The target is molybdenum cofactor guanylyltransferase from Alphaproteobacteria.

Target sequence: MSCCAGLLGIDRSAVLGAVIAGGRSTRFGSDKALARFQGRPLIDHALDNLAAHCGQVIVCGRTHDGASAVPDQPAAGMGPLGGLAAALLEAQARGLPAVLSVPCDAIDLPQDLLKRLFPYPAYVESLPVIGLWPAAAAADALAILDGNGTHSMKAFASRIGARAVQLAREPVNINTAADLERVERHGL

Starting minibinder, 68 residues long: MKLLKNFKDYKSQKELFKDLAKAYKKYKSKLSLAERAIVRYKIRYYRRYGKPSEEAAKLASEILKKAQ

The predicted pose of the binder on its target:
């Protein structure tokens, strides 16, 4: 049976959504993932938004009530690529070909996000933690994390030849408590 | 002493992951940190959920066979 699924797009049942949540939130002043937007923690908004795009969703780098969670790999504290590496390994174990990664403050994702990121690998140029990545690239992520160079999402993207994508609307990026207050007051 | 058969000769993932755990303990010093992370993750996944994908199980087996 010939398969043309790669030419037509990717089905949400083939994608593991991953909230990258192992960060320290140093500029925010408190735990950003648990800060509230419209009465709910930011991480819960991110999880709900991912569930619209992905058949399965996990949290990387922390536990969270009501969510499947995995620790960063190979260790905590190695930046967002450590969270992505964990998600790629989990996707391999589940037999899923791709991971859609987002940050814990992903409260505004476009409905066509998977369409914009296909064919993968691809990432959002303005916020590289948002990307669609092949599960097969786990070894590449771990190789960067094992090395002495930069452990950045862009270094990983470059290593695997990922396409940089510019979204029609830039995703909301919440770095400070003032950013969150502004978004709450004015809306998305 | 070989701890691992060829992947195709295993009749169950239970049999395979029993041997993988033993082989990992014996040969992990011969693996890169990336290889250790890959193999360790799949062994932990098996212990937690029982049945990783065939591709994940095969990858873990191939990494450790090369080291033995």
């Amino acid at each position: 049976m010939s398969c043309c699924a790669g030419l037509l797009g990717i089905d949400r049942s083939a994608v593991l959504g991953a909230v990258i949540a192992g960060g320290r939130s140093t500029r925010f002043g408190s735990d950003k993932a648990l800060a509230r937007f419209q009465g709910r923690p930011l991480i819960d908004h991110a999880l709900d938004n991912l569930a619209a795009h992905c058949g399965q969703v996990i949290v990387c780098g922390r536990t969270h009530d009501g969510a499947s969670a995995v620790p960063d790999q190979p260790a905590a504290g190695m930046g967002p690529l450590g969270g992505l590496a964990a998600a790629l390994l989990e996707a391999q174990a589940r037999g899923l070909p791709a991971v859609l990664s987002v940050p814990c403050d992903a409260i505004d994702l476009p409905q066509d996000l998977l369409k914009r990121l296909f064919p993968y690998p691809a990432y959002v140029e303005s916020l590289p933690v948002i990307g669609l990545w092949p599960a097969a690239a786990a070894a590449d992520a771990l190789a960067i994390l094992d090395g002495n160079g930069t452990h950045s999402m862009k270094a990983f993207a470059s290593r695997i030849g990922a396409r940089a994508v510019q979204l029609a609307r830039e995703p909301v990026n919440i770095n400070t408590a003032a950013d969150l207050e502004r978004v709450e007051r004015h809306g998305l | 002493m070989k701890l691992l058969k060829n992947f195709k000769d295993y009749k169950s993932q239970k049999e395979l992951f029993k041997d993988l755990a033993k082989a990992y303990k014996k040969y992990k010093s011969k693996l890169s940190l990336a290889e250790r992370a890959i193999v360790r993750y799949k062994i932990r996944y098996y212990r937690r959920y029982g049945k990783p994908s065939e591709e994940a199980a095969k990858l873990a087996s191939e990494i450790l066979k090369k080291a033995q």

Every structure and outcome here comes from computational prediction, and none has been confirmed by experiment.

The first variant changes S to A at binder position 53, and it is predicted to be severely damaging. In the starting design, S53 sits in a loop and hydrogen bonds to the backbone of the target's Q92, while its own backbone bonds to that of the target's A93. With alanine, the binder can no longer be placed on the target with confidence. Alanine could still offer the same backbone groups, so the missing serine hydroxyl is the likely cause. The starting design remains the parent, the best design so far and the base for the next mutation.

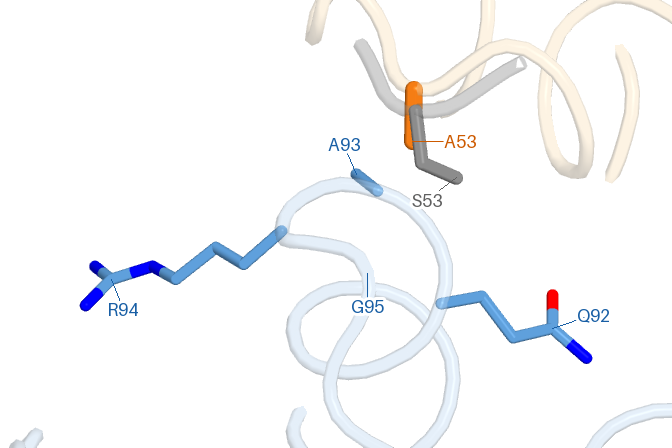
S to A at position 53, overlaid on the parent's pose, with the old side chain in gray, the new one in orange and target residues Q92, A93, R94 and G95 in blue. Only one of the repeated predictions is pictured each time, with dashes for its possible hydrogen bonds; some don't hold up in repeat predictions, and the text doesn't count them.

Changing A to M at position 34, in the binder's second helix, is also predicted to be highly damaging. The parent's alanine rests its methyl group against the target's L142, whereas the methionine variant has no reliable bound arrangement. A leucine is normally a good partner for methionine, so the trouble may be a lack of room for the longer side chain.

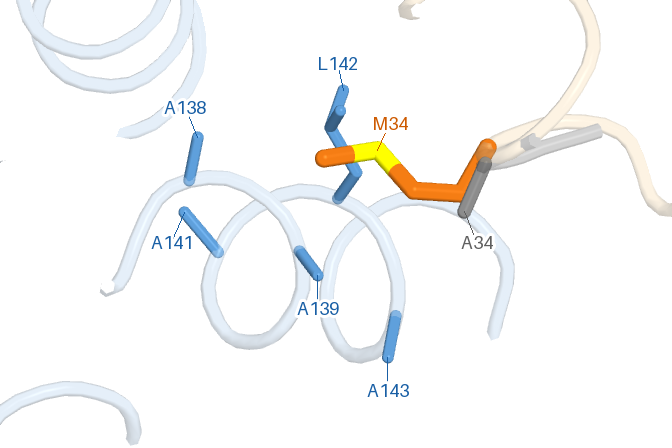
A to M at position 34, overlaid on the parent's pose, with target residues A138, A139, A141, L142 and A143.

A to I at position 34 is predicted to be very damaging as well. The alanine's contact with target L142 again gives way to an uncertain placement of the whole binder. Isoleucine is shorter than methionine but branches close to the backbone. That both shapes fail suggests the helix lies too near the target here to accept extra bulk, and A34 stays.

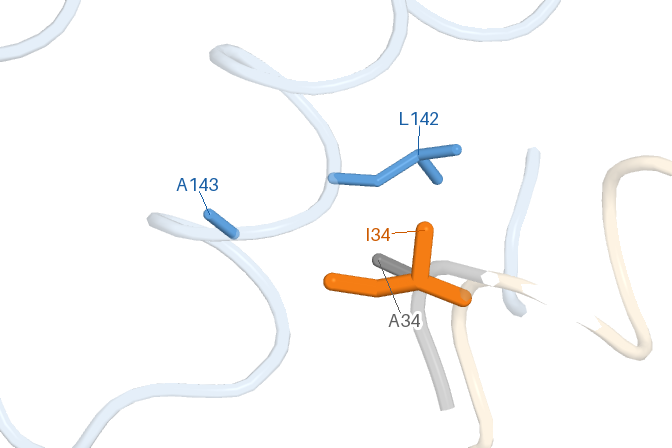
A to I at position 34, beside target residues L142 and A143.

One turn along the same helix, A to V at position 37 is predicted to be strongly advantageous. Alanine here touches the target's L142, and valine keeps that contact while also reaching the target's Q73. Its added methyl groups probably fill space that alanine leaves empty, burying more surface with a compact, fairly rigid side chain. Elsewhere, the binder's P52 loses its contact with target A93, but the variant comes out well ahead regardless. It becomes the parent, and V37 is carried forward.

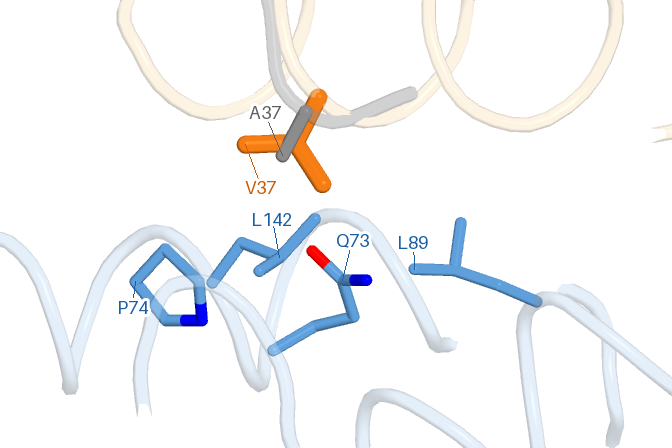
A to V at position 37, among target residues Q73, P74, L89 and L142.

On this new parent, S to N at position 53 is predicted to be severely damaging. Serine's hydrogen bonds to the target backbone at Q92 and A93 are intact in the parent, but the asparagine variant yields no trustworthy model of the complex. Asparagine can both donate and accept hydrogen bonds, so polarity alone seems insufficient. The loop may depend on the short reach and particular geometry of serine's hydroxyl.

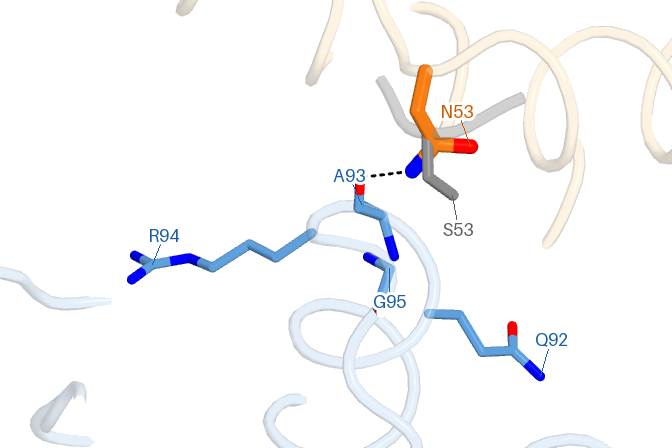
S to N at position 53, with target residues Q92, A93, R94 and G95.

The next mutation, A to T at position 56 in the binder's third helix, is predicted to be highly damaging. The parent's alanine only grazes the target's Q92 and A93, while threonine sits more firmly against A93. The contacts alone do not explain the loss. One possibility is that a branched, partly polar side chain fits poorly in this gap, and threonine is also less suited to a helix than alanine.

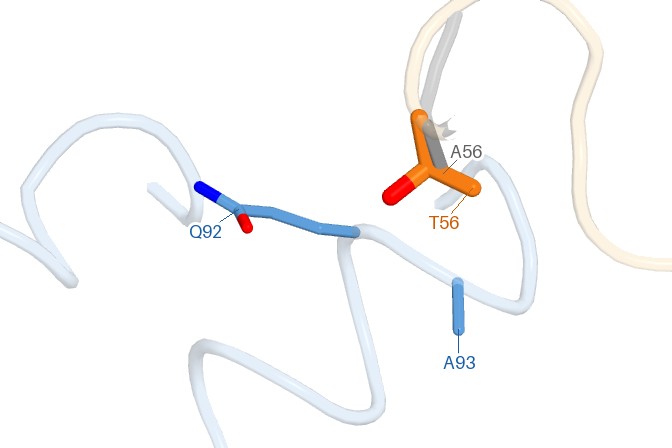
A to T at position 56, next to target residues Q92 and A93.

A to Y at position 56 is likewise predicted to be very damaging. Tyrosine turns alanine's glancing touch into real packing against target Q92 and A93, and the binder's L33 picks up a contact with target P74. However, the binder's I38 comes away from target L89, and its K42 loses a hydrogen bond to target Q92. The large ring appears to make its own contacts at the expense of the second helix's fit, which shows why a mutation has to be judged across the whole interface.

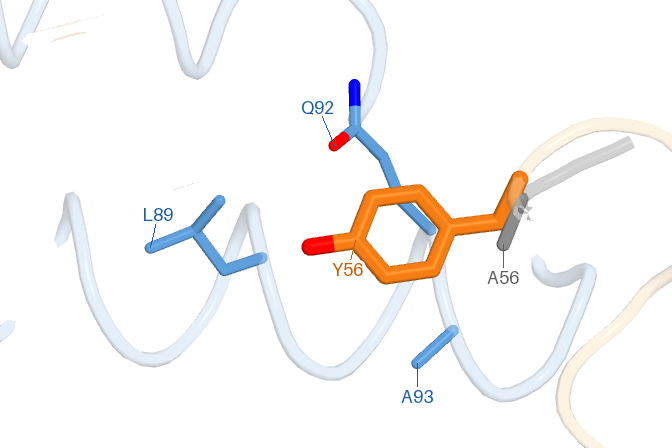
A to Y at position 56, with target residues L89, Q92 and A93.

Farther along the third helix, L to F at position 59 is predicted to be strongly damaging. Leucine only brushes the target's Q92, and phenylalanine makes no consistent contact with the target at all. Other parts of the interface rearrange: the binder's Y46 now lies against target A93 and hydrogen bonds to its backbone, and the binder's E55 meets target G95. Meanwhile, binder S53 loses its hydrogen bonds to target Q92 and A93. The ring may alter how the binder's helices sit together, pulling the loop away from its partners.

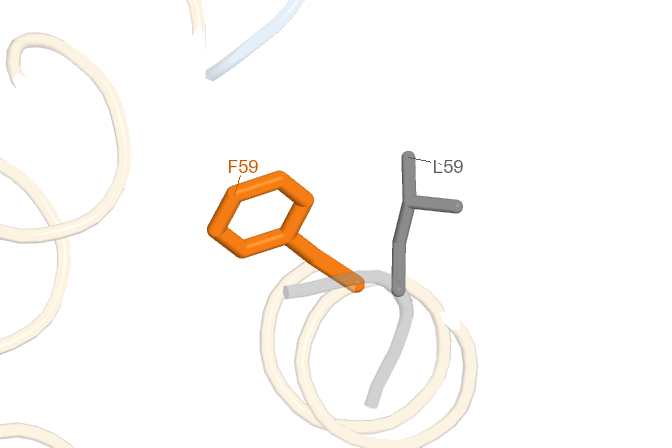
L to F at position 59, with the parent binder overlaid on the variant's pose and no target residue near enough to be drawn.

Back in the second helix, Y to T at position 45 is predicted to be severely damaging. The parent's tyrosine lies against the target's E90 and A93, and with threonine the binder's position on the target becomes uncertain. A tyrosine ring offers a broad, flat face well away from the backbone. Threonine is probably too short to cover the same stretch of target helix.

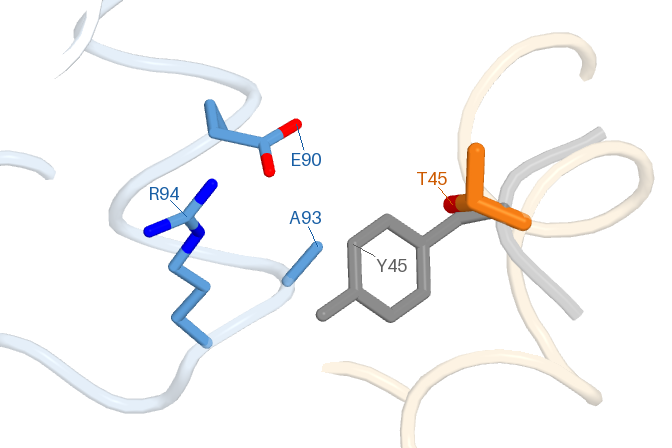
Y to T at position 45, overlaid on the parent's pose, with target residues E90, A93 and R94.

Changing S to E at position 53 is predicted to be highly damaging. In place of serine's hydrogen bonds to target Q92 and A93, there is no dependable bound structure to inspect. Glutamate is long and negatively charged, and in that state its side chain cannot donate a hydrogen bond to a backbone carbonyl. Taken with the alanine and asparagine results, this points to a need for a small hydroxyl-bearing residue here.

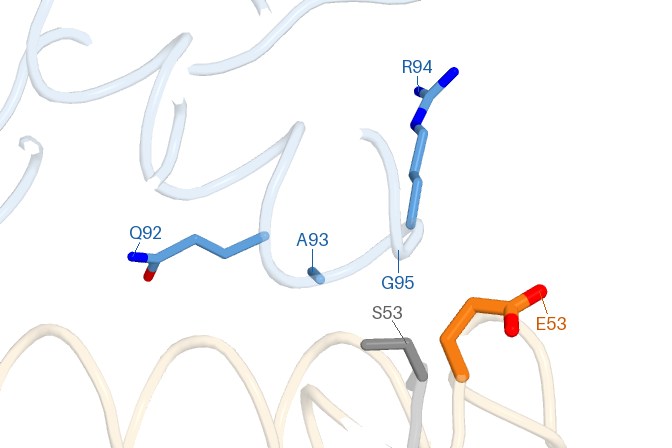
S to E at position 53, with target residues Q92, A93, R94 and G95.

V to F at position 37 is predicted to be very damaging. Valine nestles against the target's Q73 and L142, while the phenylalanine variant finds no convincing way to dock. Valine outperforms both the smaller alanine and this much larger ring, so the space seems to have a definite size, which phenylalanine probably exceeds. The parent keeps V37.

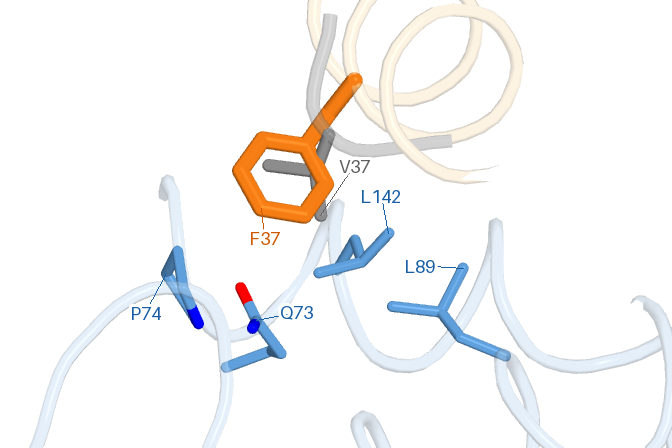
V to F at position 37, among target residues Q73, P74, L89 and L142.

K to F at position 42, also in the second helix, is predicted to be advantageous. Lysine forms a hydrogen bond with the target's Q92, and phenylalanine trades it for packing against target L89, Q92 and A93. Leucine and alanine make this patch fairly nonpolar, so it plausibly suits a hydrophobic side chain better than a charged one, which is costly to shield from water. The variant becomes the parent, carrying both V37 and F42.

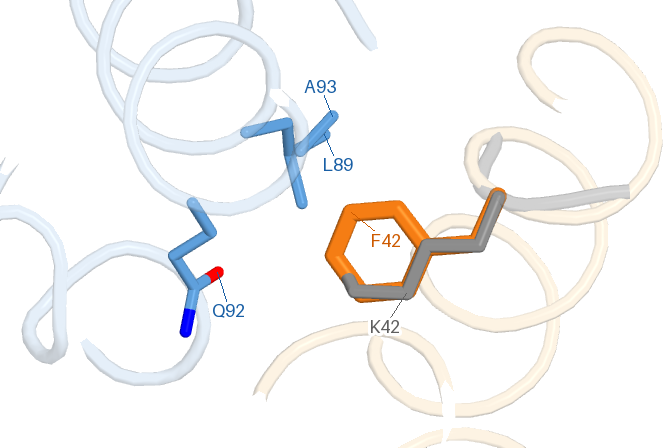
K to F at position 42, with target residues L89, Q92 and A93.

Near the start of the second helix, L to R at position 33 is predicted to be tolerated, leaving the design about level with its parent. Leucine leans on the target's D146, and arginine preserves that contact while adding a salt bridge to it. Opposite charges look like an obvious gain, but the attraction may be offset by the cost of displacing water and ordering a flexible side chain. With no clear benefit from arginine, L33 stays.

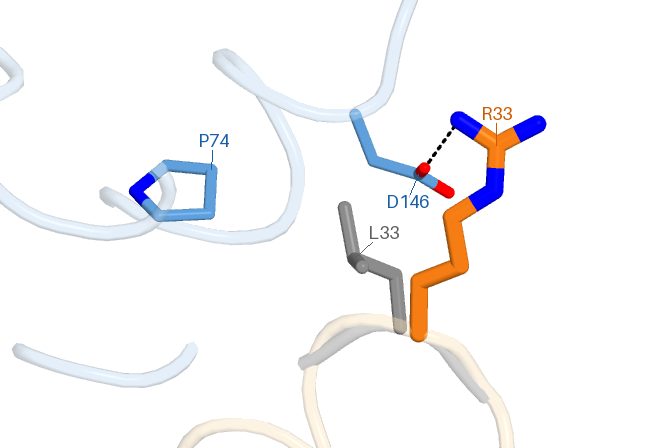
L to R at position 33, beside target residues P74 and D146.

F to V at position 42 is also predicted to be tolerated, with essentially no change. Phenylalanine lies against target L89, Q92 and A93, whereas valine has no persistent contact with the target. The ring's packing therefore seems dispensable, and the earlier gain may owe more to replacing lysine with a nonpolar residue than to the new contacts. Valine offers no improvement either, so F42 is kept.

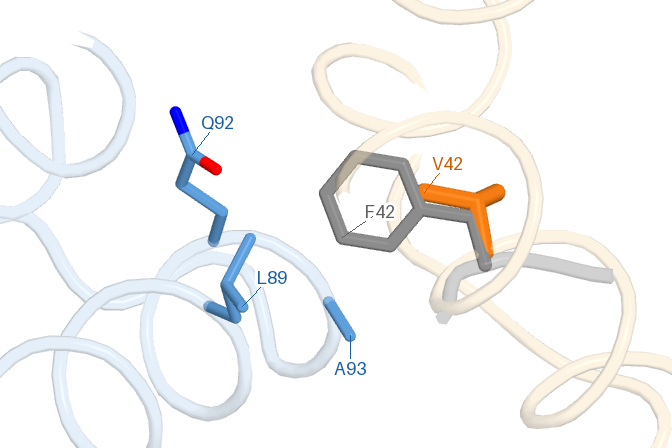
F to V at position 42, with target residues L89, Q92 and A93.

A to E at position 56 is predicted to be severely damaging. Alanine sits just within reach of target Q92 and A93, and with glutamate the complex cannot be modelled reliably. Charge may contribute, but threonine and tyrosine also fare badly here, and all three are larger than alanine. Limited room is the simplest shared explanation.

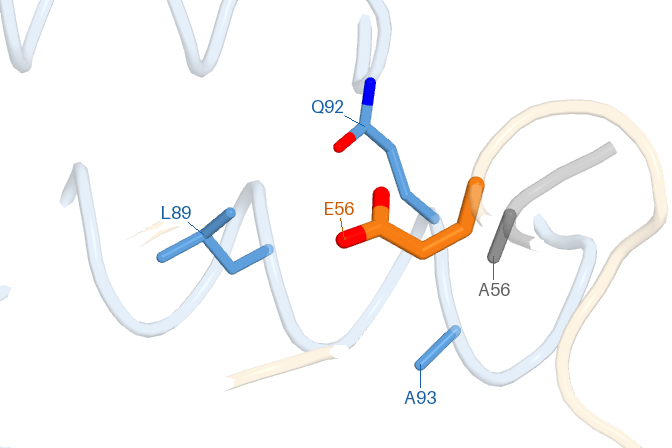
A to E at position 56, with target residues L89, Q92 and A93.

The best design overall combines A to V at position 37 with K to F at position 42. It is predicted to be far better than the starting design, and its interface is modelled with confidence.

Final sequence: MKLLKNFKDYKSQKELFKDLAKAYKKYKSKLSLAERVIVRYFIRYYRRYGKPSEEAAKLASEILKKAQ

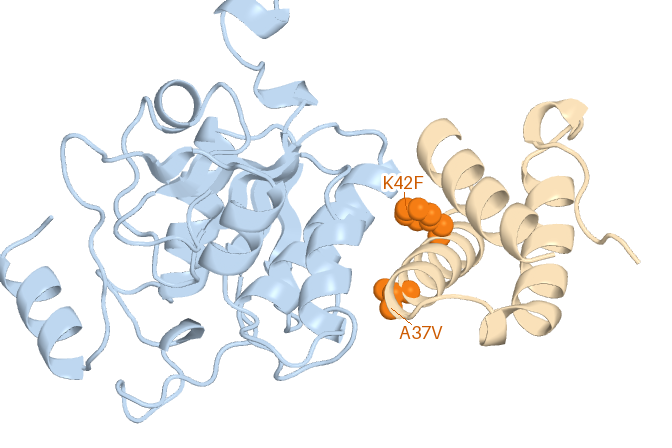
The whole final complex, with the target in pale blue, the binder in pale orange and the side chains that differ from the start, V37 and F42, as orange spheres.

Against this target, the predictions favor a largely hydrophobic face on the binder's second helix, with each side chain sized to its place. That means a small A34 against target L142, a medium-sized V37 against target Q73, P74 and L142, and a broad Y45 over target E90 and A93. The binder's I38 contacts target L89, A139 and L142, and its Y41 contacts target Q73, L89 and E90, with a hydrogen bond to E90, although no variant tests either position. Binder position 42 does better with a nonpolar residue than with lysine, and phenylalanine and valine serve about equally. Position 33 accepts either leucine or arginine beside target D146.

Beyond that helix, the predictions favor keeping the binder's S53 for its hydrogen bonds to the target backbone at Q92 and A93, and keeping its A56 and L59 even though they hardly reach the target. The changes to avoid in the binder are extra bulk at positions 34 and 56, phenylalanine at 37 or 59, shortening Y45 to threonine, and replacing the serine at 53.